# Mutations in a nanobody designed against ribosomal protein uL23

The target was large ribosomal subunit protein uL23 from Desulforapulum autotrophicum.

Target sequence: MREYDIIRRPINTEKTNLQKETDNQITFEVARDANRVDIKNAIEKIFNTRVQAVKTMQVKGKVKQRGRIVGKRRNWKKAIVKLMPGQRIDFFEGV

Starting nanobody (numbered sequentially, not by an antibody scheme): EVQLVESGGGLVQPGGSLTLSCAASGFTVSTSEMAWYRQAPGKKRELVAYIKFTGYKRYMDSVKGRFTISRDNAKNSVYLQMNSLRAEDTAVYYCAKNLGYGGDPDNEDNYYWGQGTLVTVSS

Computed backbone of the complex, before any changes:
Amino acid sequence: MREYDIIRRPINTEKTNLQKETDNQITFEVARDANRVDIKNAIEKIFNTRVQAVKTMQVKGKVKQRGRIVGKRRNWKKAIVKLMPGQRIDFFEGV
Amino acid sequence: EVQLVESGGGLVQPGGSLTLSCAASGFTVSTSEMAWYRQAPGKKRELVAYIKFTGYKRYMDSVKGRFTISRDNAKNSVYLQMNSLRAEDTAVYYCAKNLGYGGDPDNEDNYYWGQGTLVTVSS
Repeated sequence: MREYDIIRRPINTEKTNLQKETDNQITFEVARDANRVDIKNAIEKIFNTRVQAVKTMQVKGKVKQRGRIVGKRRNWKKAIVKLMPGQRIDFFEGV
Repeated sequence: EVQLVESGGGLVQPGGSLTLSCAASGFTVSTSEMAWYRQAPGKKRELVAYIKFTGYKRYMDSVKGRFTISRDNAKNSVYLQMNSLRAEDTAVYYCAKNLGYGGDPDNEDNYYWGQGTLVTVSS
């Protein structure tokens, strides 16, 4: 349960897809208060995999206000997760 | 562009069932956090259920065991199966997509909204 609160969503960009294919690195939005150990344990449990390394960075939140859609100004945390050699993560329905 | 189109609302007697559908376009449901909210007259909008990209689901306490959120990734759609309906379930039901700005899933300001579909439970 708490693991699903730590790992919020995958970040799919052209850059992150390339990192996945070449470096076995997958990028997620994570809980702002999660540390690298929390993130490693959550990924390993949710996806039944082994994590070699986790890098985290804080991203400054920006608000875009367009009539209906308002994103609140909040910093958020990004994690780049490197899997052990031979490990994979499938995003559909978890493992 | 992001679009969410709800359907399946209507009038139903207490104890009845309805299935709400939300057809999504402009993004991929399978990698998004999707939710159903509802708003009854004179009340603030409240979270009913959500489904995370991992498939993890959560429900408000009053609907647990009666409502089921699901998705069909091939149809890019989200559903809410509502069973054992009660008068207090009467509301406009909204499909919603989380914007992913680090916000709390319970914070309605972090969602993109559909237009809503009315569910009326009445004798």

All structures and binding effects described here were computed rather than measured, and may be mistaken.

## Phe53→Leu and Thr54→Arg

The first candidate changed two adjacent CDR2 residues, whose contacts were unknown because the starting nanobody could not be placed reliably on the target. It ranked lower than the start and was dropped. Its own placement was also uncertain, leaving no structural explanation.

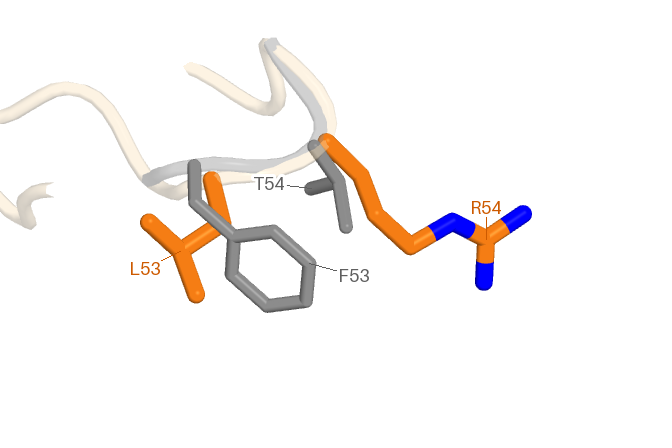
Phe53→Leu and Thr54→Arg, with old side chains gray and new ones orange; target residues, blue in other close-ups, were too distant to draw. Throughout, dashed lines are the polar contacts of just the one model drawn; the text counts only contacts that most of the models share.

## Thr28→Ser

This mutation removed a methyl group from CDR1 residue Thr28, which had no assignable contacts. The ranking was essentially unchanged, and the starting design was retained. Ser28 made no consistent contact with the target, which may explain the indifference.

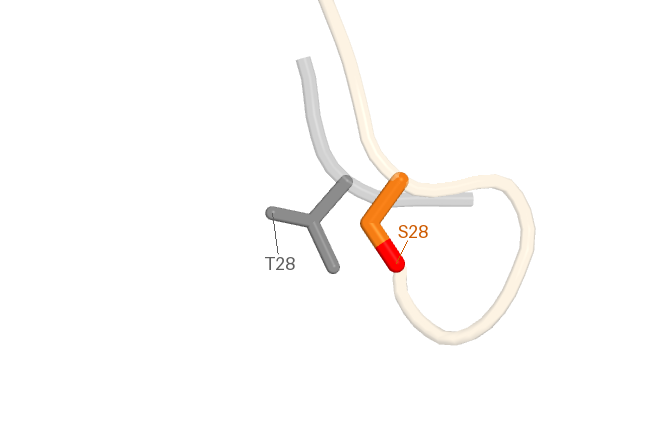
Thr28→Ser, with no target residue near enough to draw.

## Gly102→Ser

In CDR3, Gly102, whose partners were likewise unknown, received a small polar side chain. The change was predicted to diminish binding relative to the start and was discarded. No dependable model of the complex emerged to show why.

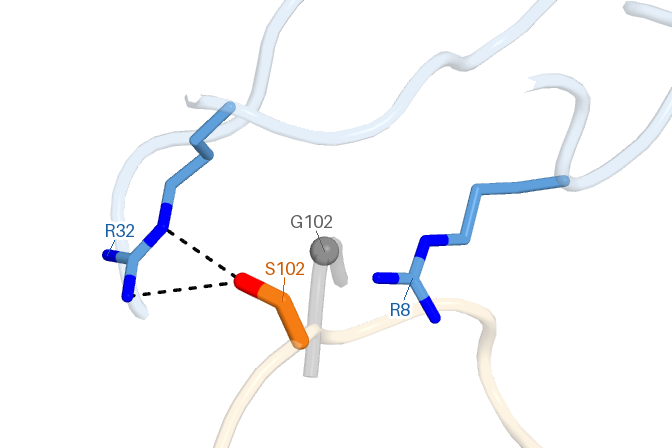
Gly102→Ser, shown with target Arg8 and Arg32.

## Tyr101→Pro and Gly103→Ala

The residues flanking binder Gly102, neither with known contacts, were mutated together. This candidate ranked higher than the start and became the best design so far.

The nanobody now adopted a defined position, with Pro101 resting against target Arg9 and Trp76 and the Ala103 backbone hydrogen-bonded to target Arg8. Both substitutions restrict backbone freedom, so they may have held CDR3 in a shape suited to this surface. Their separate contributions were unresolved.

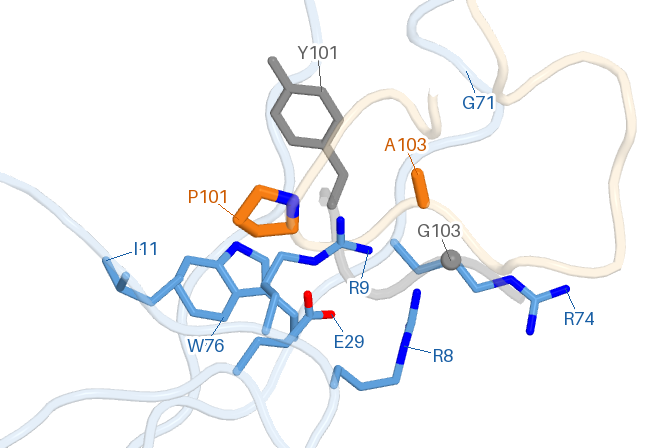
Tyr101→Pro and Gly103→Ala among target residues including Arg8, Arg9, Ile11 and Trp76.

## Asn110→Asp and Tyr112→Gln

Farther along CDR3, Asn110 had grazed target Lys72, while Tyr112 lay against target Arg68. Replacing both lowered the ranking relative to the best design so far, and neither mutation was kept.

Asp110 formed a salt bridge with target Lys64, but Gln112 found no lasting partner. Binder Glu33 and Asp104 lost their salt bridges to target Arg8 and Arg32, respectively, and Gly102 lost its backbone hydrogen bond to target Arg74. These losses probably outweighed the new ion pair.

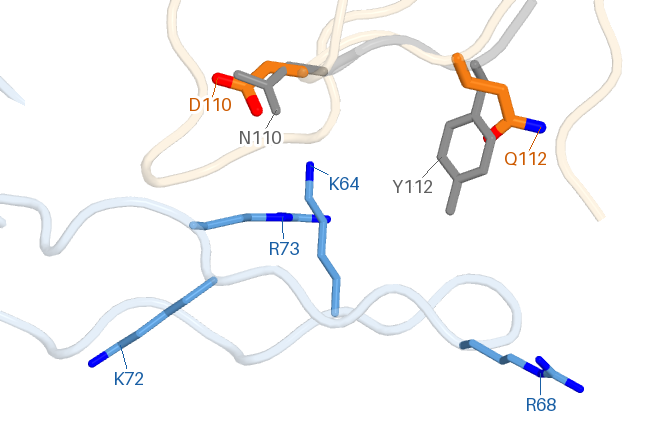
Asn110→Asp and Tyr112→Gln with target Lys64, Arg68, Lys72 and Arg73.

## Lys52→Arg and Glu108→Pro

Lys52 in CDR2 had sat near the similarly charged target Arg8, and Glu108 in CDR3 had no regular contact. Mutating the pair was predicted to boost binding, and both changes were carried forward.

Arg52 remained close to target Arg8, but now packed against it and hydrogen-bonded to the backbone of target Asp5. Arginine's flat guanidinium group can stack and donate several hydrogen bonds, which may have offset the repulsion. Binder Tyr56 gained contact with target Asp5, and Pro101 with target Ile11 and Arg73, although Pro105 drew back from target Arg8. Pro108 had no stable partner but could have helped by stiffening the loop, so neither mutation could be credited alone.

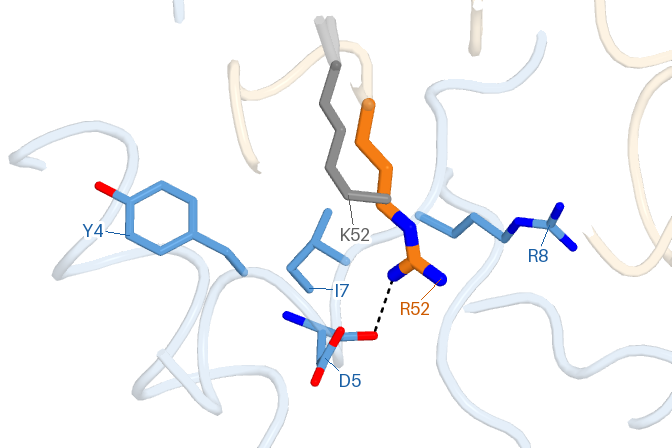
Lys52→Arg beside target Tyr4, Asp5, Ile7 and Arg8.

## Asp104→Ser and Pro105→Leu

In CDR3, Asp104 had formed salt bridges with target Arg32 and Arg74, and Pro105 only brushed target Arg8. The candidate ranked far lower than the best design so far and was rejected.

Neither new residue engaged the target consistently, and binder Arg52 and Tyr56 both lost hold of target Asp5. Removing a negative charge paired with two arginines was a plausible cause, though losing proline's rigidity may have contributed.

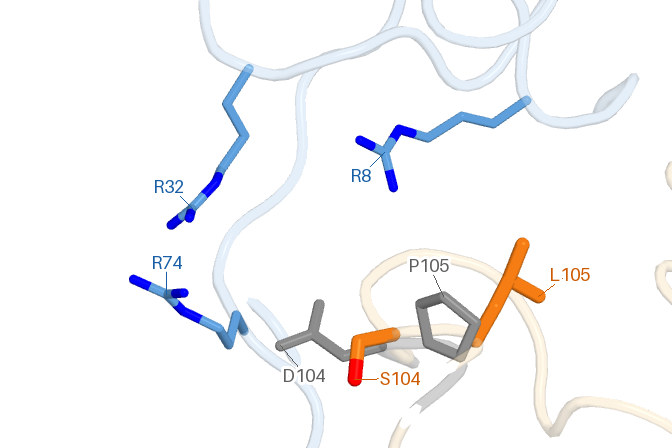
Asp104→Ser and Pro105→Leu with target Arg8, Arg32 and Arg74.

## Asn110→Asp

Binder Asn110, by now hydrogen-bonded to the backbone of target Lys72, was next mutated alone. This was predicted to diminish binding sharply, so asparagine stayed.

Asp110 made only glancing contact with target Arg73. The binder's Tyr111 backbone gained a hydrogen bond to target Arg66, but Glu33 and Ala103 lost their bonds to target Arg8, as did Arg52 to target Asp5. Unlike asparagine, an aspartate side chain cannot donate a hydrogen bond to a backbone carbonyl, which may explain why negative charge did not help even among basic target residues.

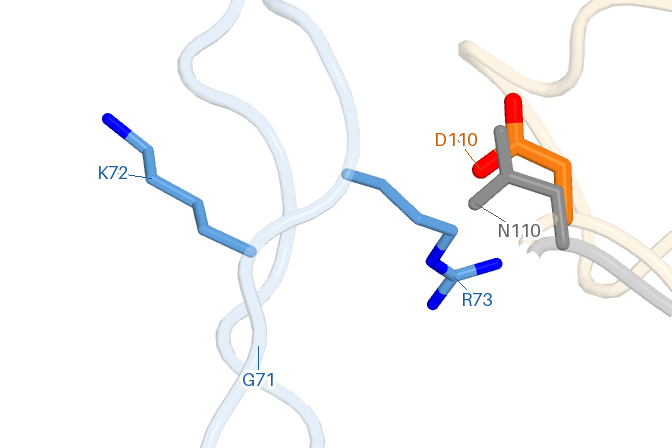
Asn110→Asp beside target Gly71, Lys72 and Arg73.

## Leu99→Arg and Asn110→Asp

This candidate changed CDR3 residue Leu99, whose backbone had bonded to target Arg73, along with Asn110, the partner of target Lys72. It ranked lower than the best design so far and was set aside.

The nanobody shifted, leaving Asp110 against target Arg73 and Arg99 scarcely reaching that residue. Binder Glu33 lost its salt bridges to target Arg8 and Arg9, Arg52 lost its bond to target Asp5, and Lys97 approached the like-charged target Arg9. The altered position appeared to match charges less well.

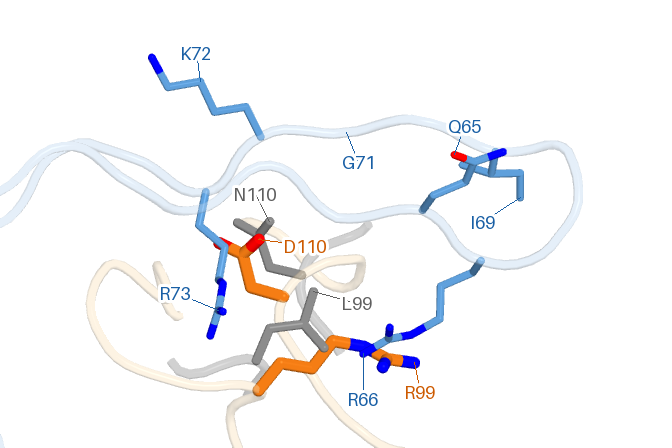
Leu99→Arg and Asn110→Asp near target residues including Arg66, Lys72 and Arg73.

## Arg52→Lys and Asn98→Gln

Binder Arg52, which contacted target Asp5 and Arg8, reverted to lysine, while CDR3 residue Asn98, hydrogen-bonded to target Arg9, was lengthened by one methylene. The ranking fell steeply, and the pair was not adopted.

Gln98 preserved the hydrogen bond. Lys52 leaned on target Tyr4 and stayed near the positive charge of target Arg8, but lacked arginine's packing there and its bond to target Asp5. Both salt bridges of binder Glu33 also vanished. This was consistent with a preference for arginine at position 52, although Gln98 could have shared responsibility.

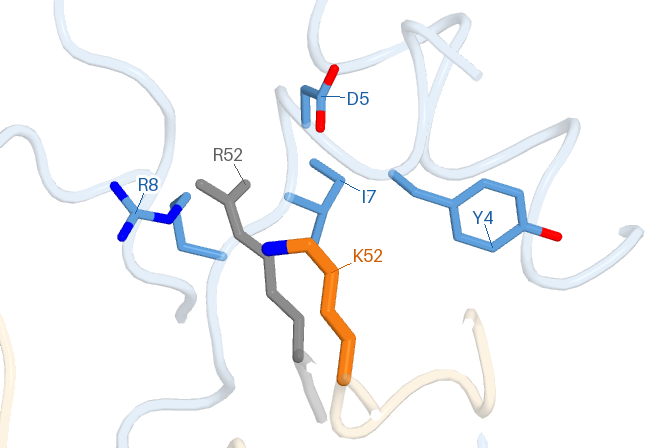
Arg52→Lys with target Tyr4, Asp5, Ile7 and Arg8.

## Leu99→Arg

Here the only residue changed was binder Leu99, with its backbone bond to target Arg73. Arginine was predicted to diminish binding greatly, and leucine was retained.

The complex could no longer be modelled reliably. Repulsion from the target's basic surface was one possible cause. This mutation and Asn110→Asp each cost more alone than they did together, which the contacts did not explain.

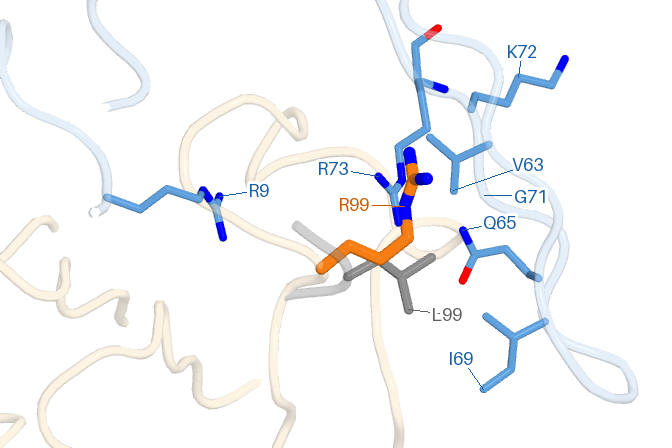
Leu99→Arg laid onto the earlier design's pose, with target residues including Arg9, Ile69, Lys72 and Arg73.

## Asn98→Gln and Pro105→Val

Binder Asn98 had bonded to target Arg9, and Pro105 lightly touched target Arg8. With both replaced, the candidate ranked below the best design so far and went no further.

Gln98 again kept the hydrogen bond, whereas Val105 had no persistent contact. Binder Arg52 lost its bond to target Asp5 and its packing on target Arg8, and Tyr56 parted from target Asp5. Both candidates lacking Pro105 thus disturbed CDR2 contacts, suggesting a role in positioning the binder, though neither isolated it.

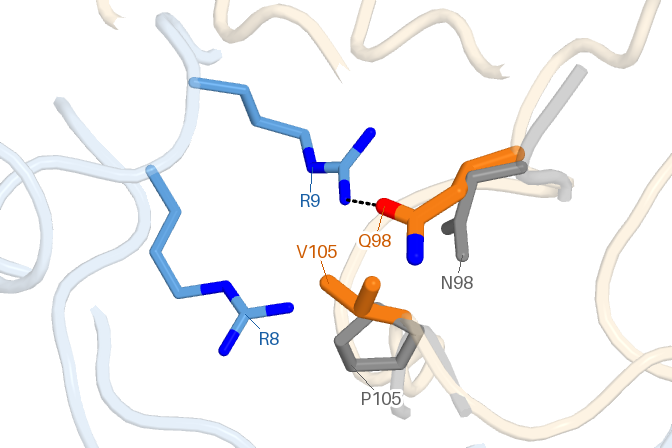
Asn98→Gln and Pro105→Val with target Arg8 and Arg9.

## Thr31→Ile and Ala103→Val

Thr31 in CDR1 had rested on target Pro10, and the binder's Ala103 backbone had bonded to target Arg8. Larger hydrophobic residues at both sites were predicted to diminish binding and were not kept.

Ile31 reached target Pro10, Phe91 and Phe92, and Val103 met target Arg73. However, binder residues 33 and 103 lost their bonds to target Arg8, and Arg52 its bond to target Asp5. The added packing apparently failed to compensate for these polar interactions.

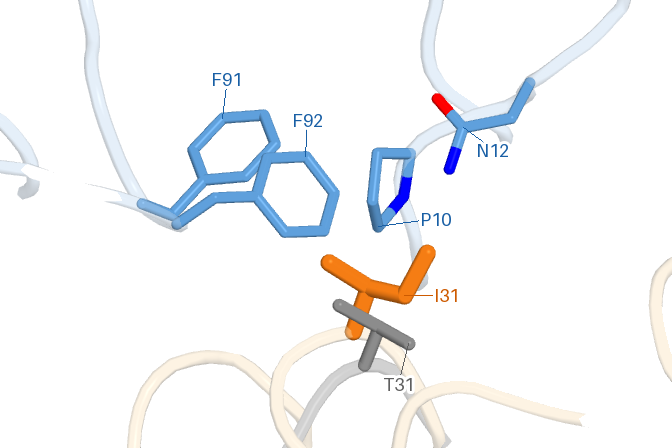
Thr31→Ile with target Pro10, Asn12, Phe91 and Phe92.

## Phe53→Leu and Tyr56→Trp

In CDR2, Phe53 had nestled among target Ile7, Arg8, Arg9, Pro10, Phe28, Phe47 and Phe91, while Tyr56 lay against target Tyr4 and Asp5. Far lower in rank than the best design so far, this candidate was discarded.

No trustworthy placement remained. Leucine may have underfilled the aromatic pocket, or tryptophan may have been too bulky for its site. The earlier candidate containing Leu53 had also ranked lower, but it too carried a second mutation.

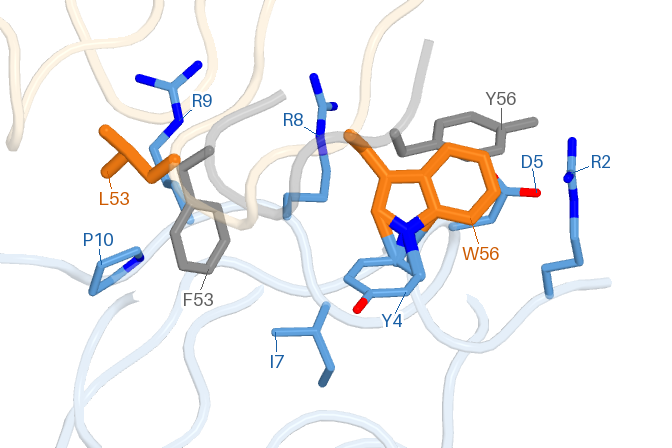
Phe53→Leu and Tyr56→Trp near target residues including Tyr4, Asp5, Ile7 and Pro10.

## Pro101→Tyr and Ala103→Val

Binder Pro101 had packed against target Arg9, Ile11 and Trp76, with its backbone bonded to target Arg73, and the Ala103 backbone had bonded to target Arg8. The two mutations were predicted to diminish binding severely, so neither was retained.

The nanobody's position became uncertain again. Because Val103 had allowed a defined complex when paired with Ile31, losing the compact, rigid proline was the likelier cause.

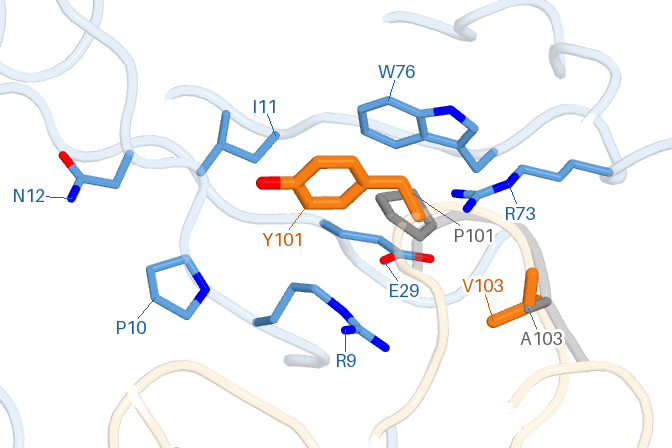
Pro101→Tyr and Ala103→Val with target residues including Arg9, Ile11, Arg73 and Trp76.

## Asn98→Asp

Binder Asn98, hydrogen-bonded to target Arg9, was exchanged for its acidic counterpart. The candidate ranked higher than the best design so far and replaced it.

Asp98 formed a salt bridge with target Arg9, which binder Glu33 gave up. Binder Leu99 gained packing against target Lys64 and Gly71, Tyr56 traded contact with target Asp5 for a bond to the backbone of target Met1, and Pro101 lost its bond to target Arg73. Aspartate probably helped by adding a complementary charge with little change in shape.

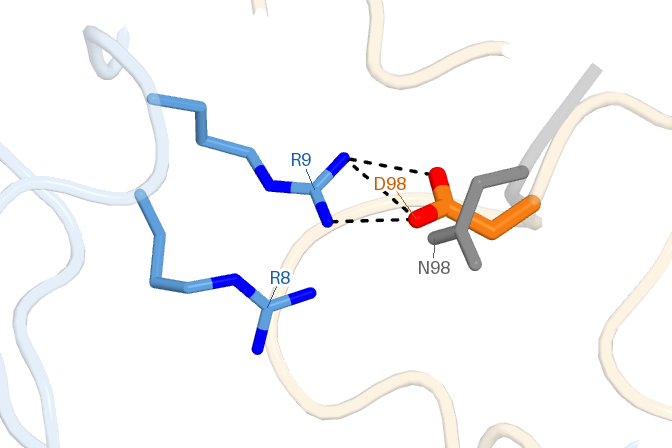
Asn98→Asp beside target Arg8 and Arg9.

## The final design and what the predictions favored

The best design overall carried Lys52→Arg, Asn98→Asp, Tyr101→Pro, Gly103→Ala and Glu108→Pro. It ranked far higher than the start, and its interface was predicted with moderate confidence.

Final sequence: EVQLVESGGGLVQPGGSLTLSCAASGFTVSTSEMAWYRQAPGKKRELVAYIRFTGYKRYMDSVKGRFTISRDNAKNSVYLQMNSLRAEDTAVYYCAKDLGPGADPDNPDNYYWGQGTLVTVSS

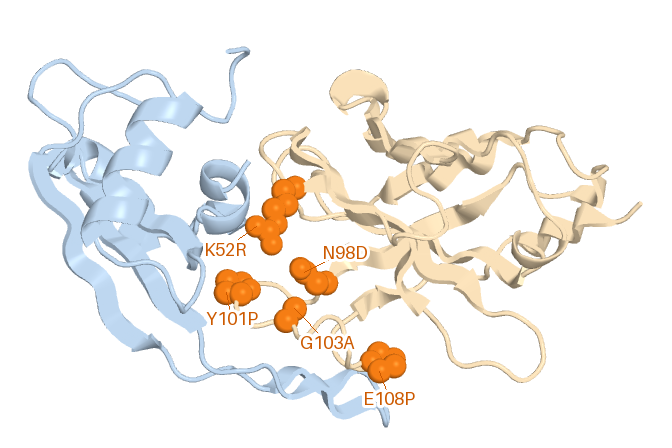
The final complex, with the target pale blue, the binder pale orange and side chains that differ from the start as orange spheres.

On this largely basic target, the predictions favored acidic binder residues that met an arginine directly: Glu33 with target Arg8 and Asp98 with target Arg9. Asp104, which finished against target Arg74, also appeared worth preserving. In CDR2, the favored design placed aromatic Phe53 in the hydrophobic site lined by target Ile7, Pro10, Phe47 and Phe91, with Thr54 and Tyr56 against target Tyr4. Binder Arg52 donated hydrogen bonds to the target backbone at Tyr4 and Asp5, and Arg58 paired with target Asp5.

In CDR3, the predictions favored nonpolar Leu99, compact Pro101 against target Arg9, Ile11 and Trp76, and Gly102 bonded backbone to backbone with target Arg74. Neutral Asn110 suited the backbone of target Lys72, while binder residues 109, 111 and 112 gathered around target Arg66.

The predictions disfavored arginine at binder position 99, aspartate at 110, and extra hydrophobic bulk that came at the expense of polar bonds. The same asparagine-to-aspartate mutation boosted predicted binding at position 98 and diminished it at 110, suggesting that negative charge belonged where the existing partner was a positive side chain, and a hydrogen-bond donor where it was backbone.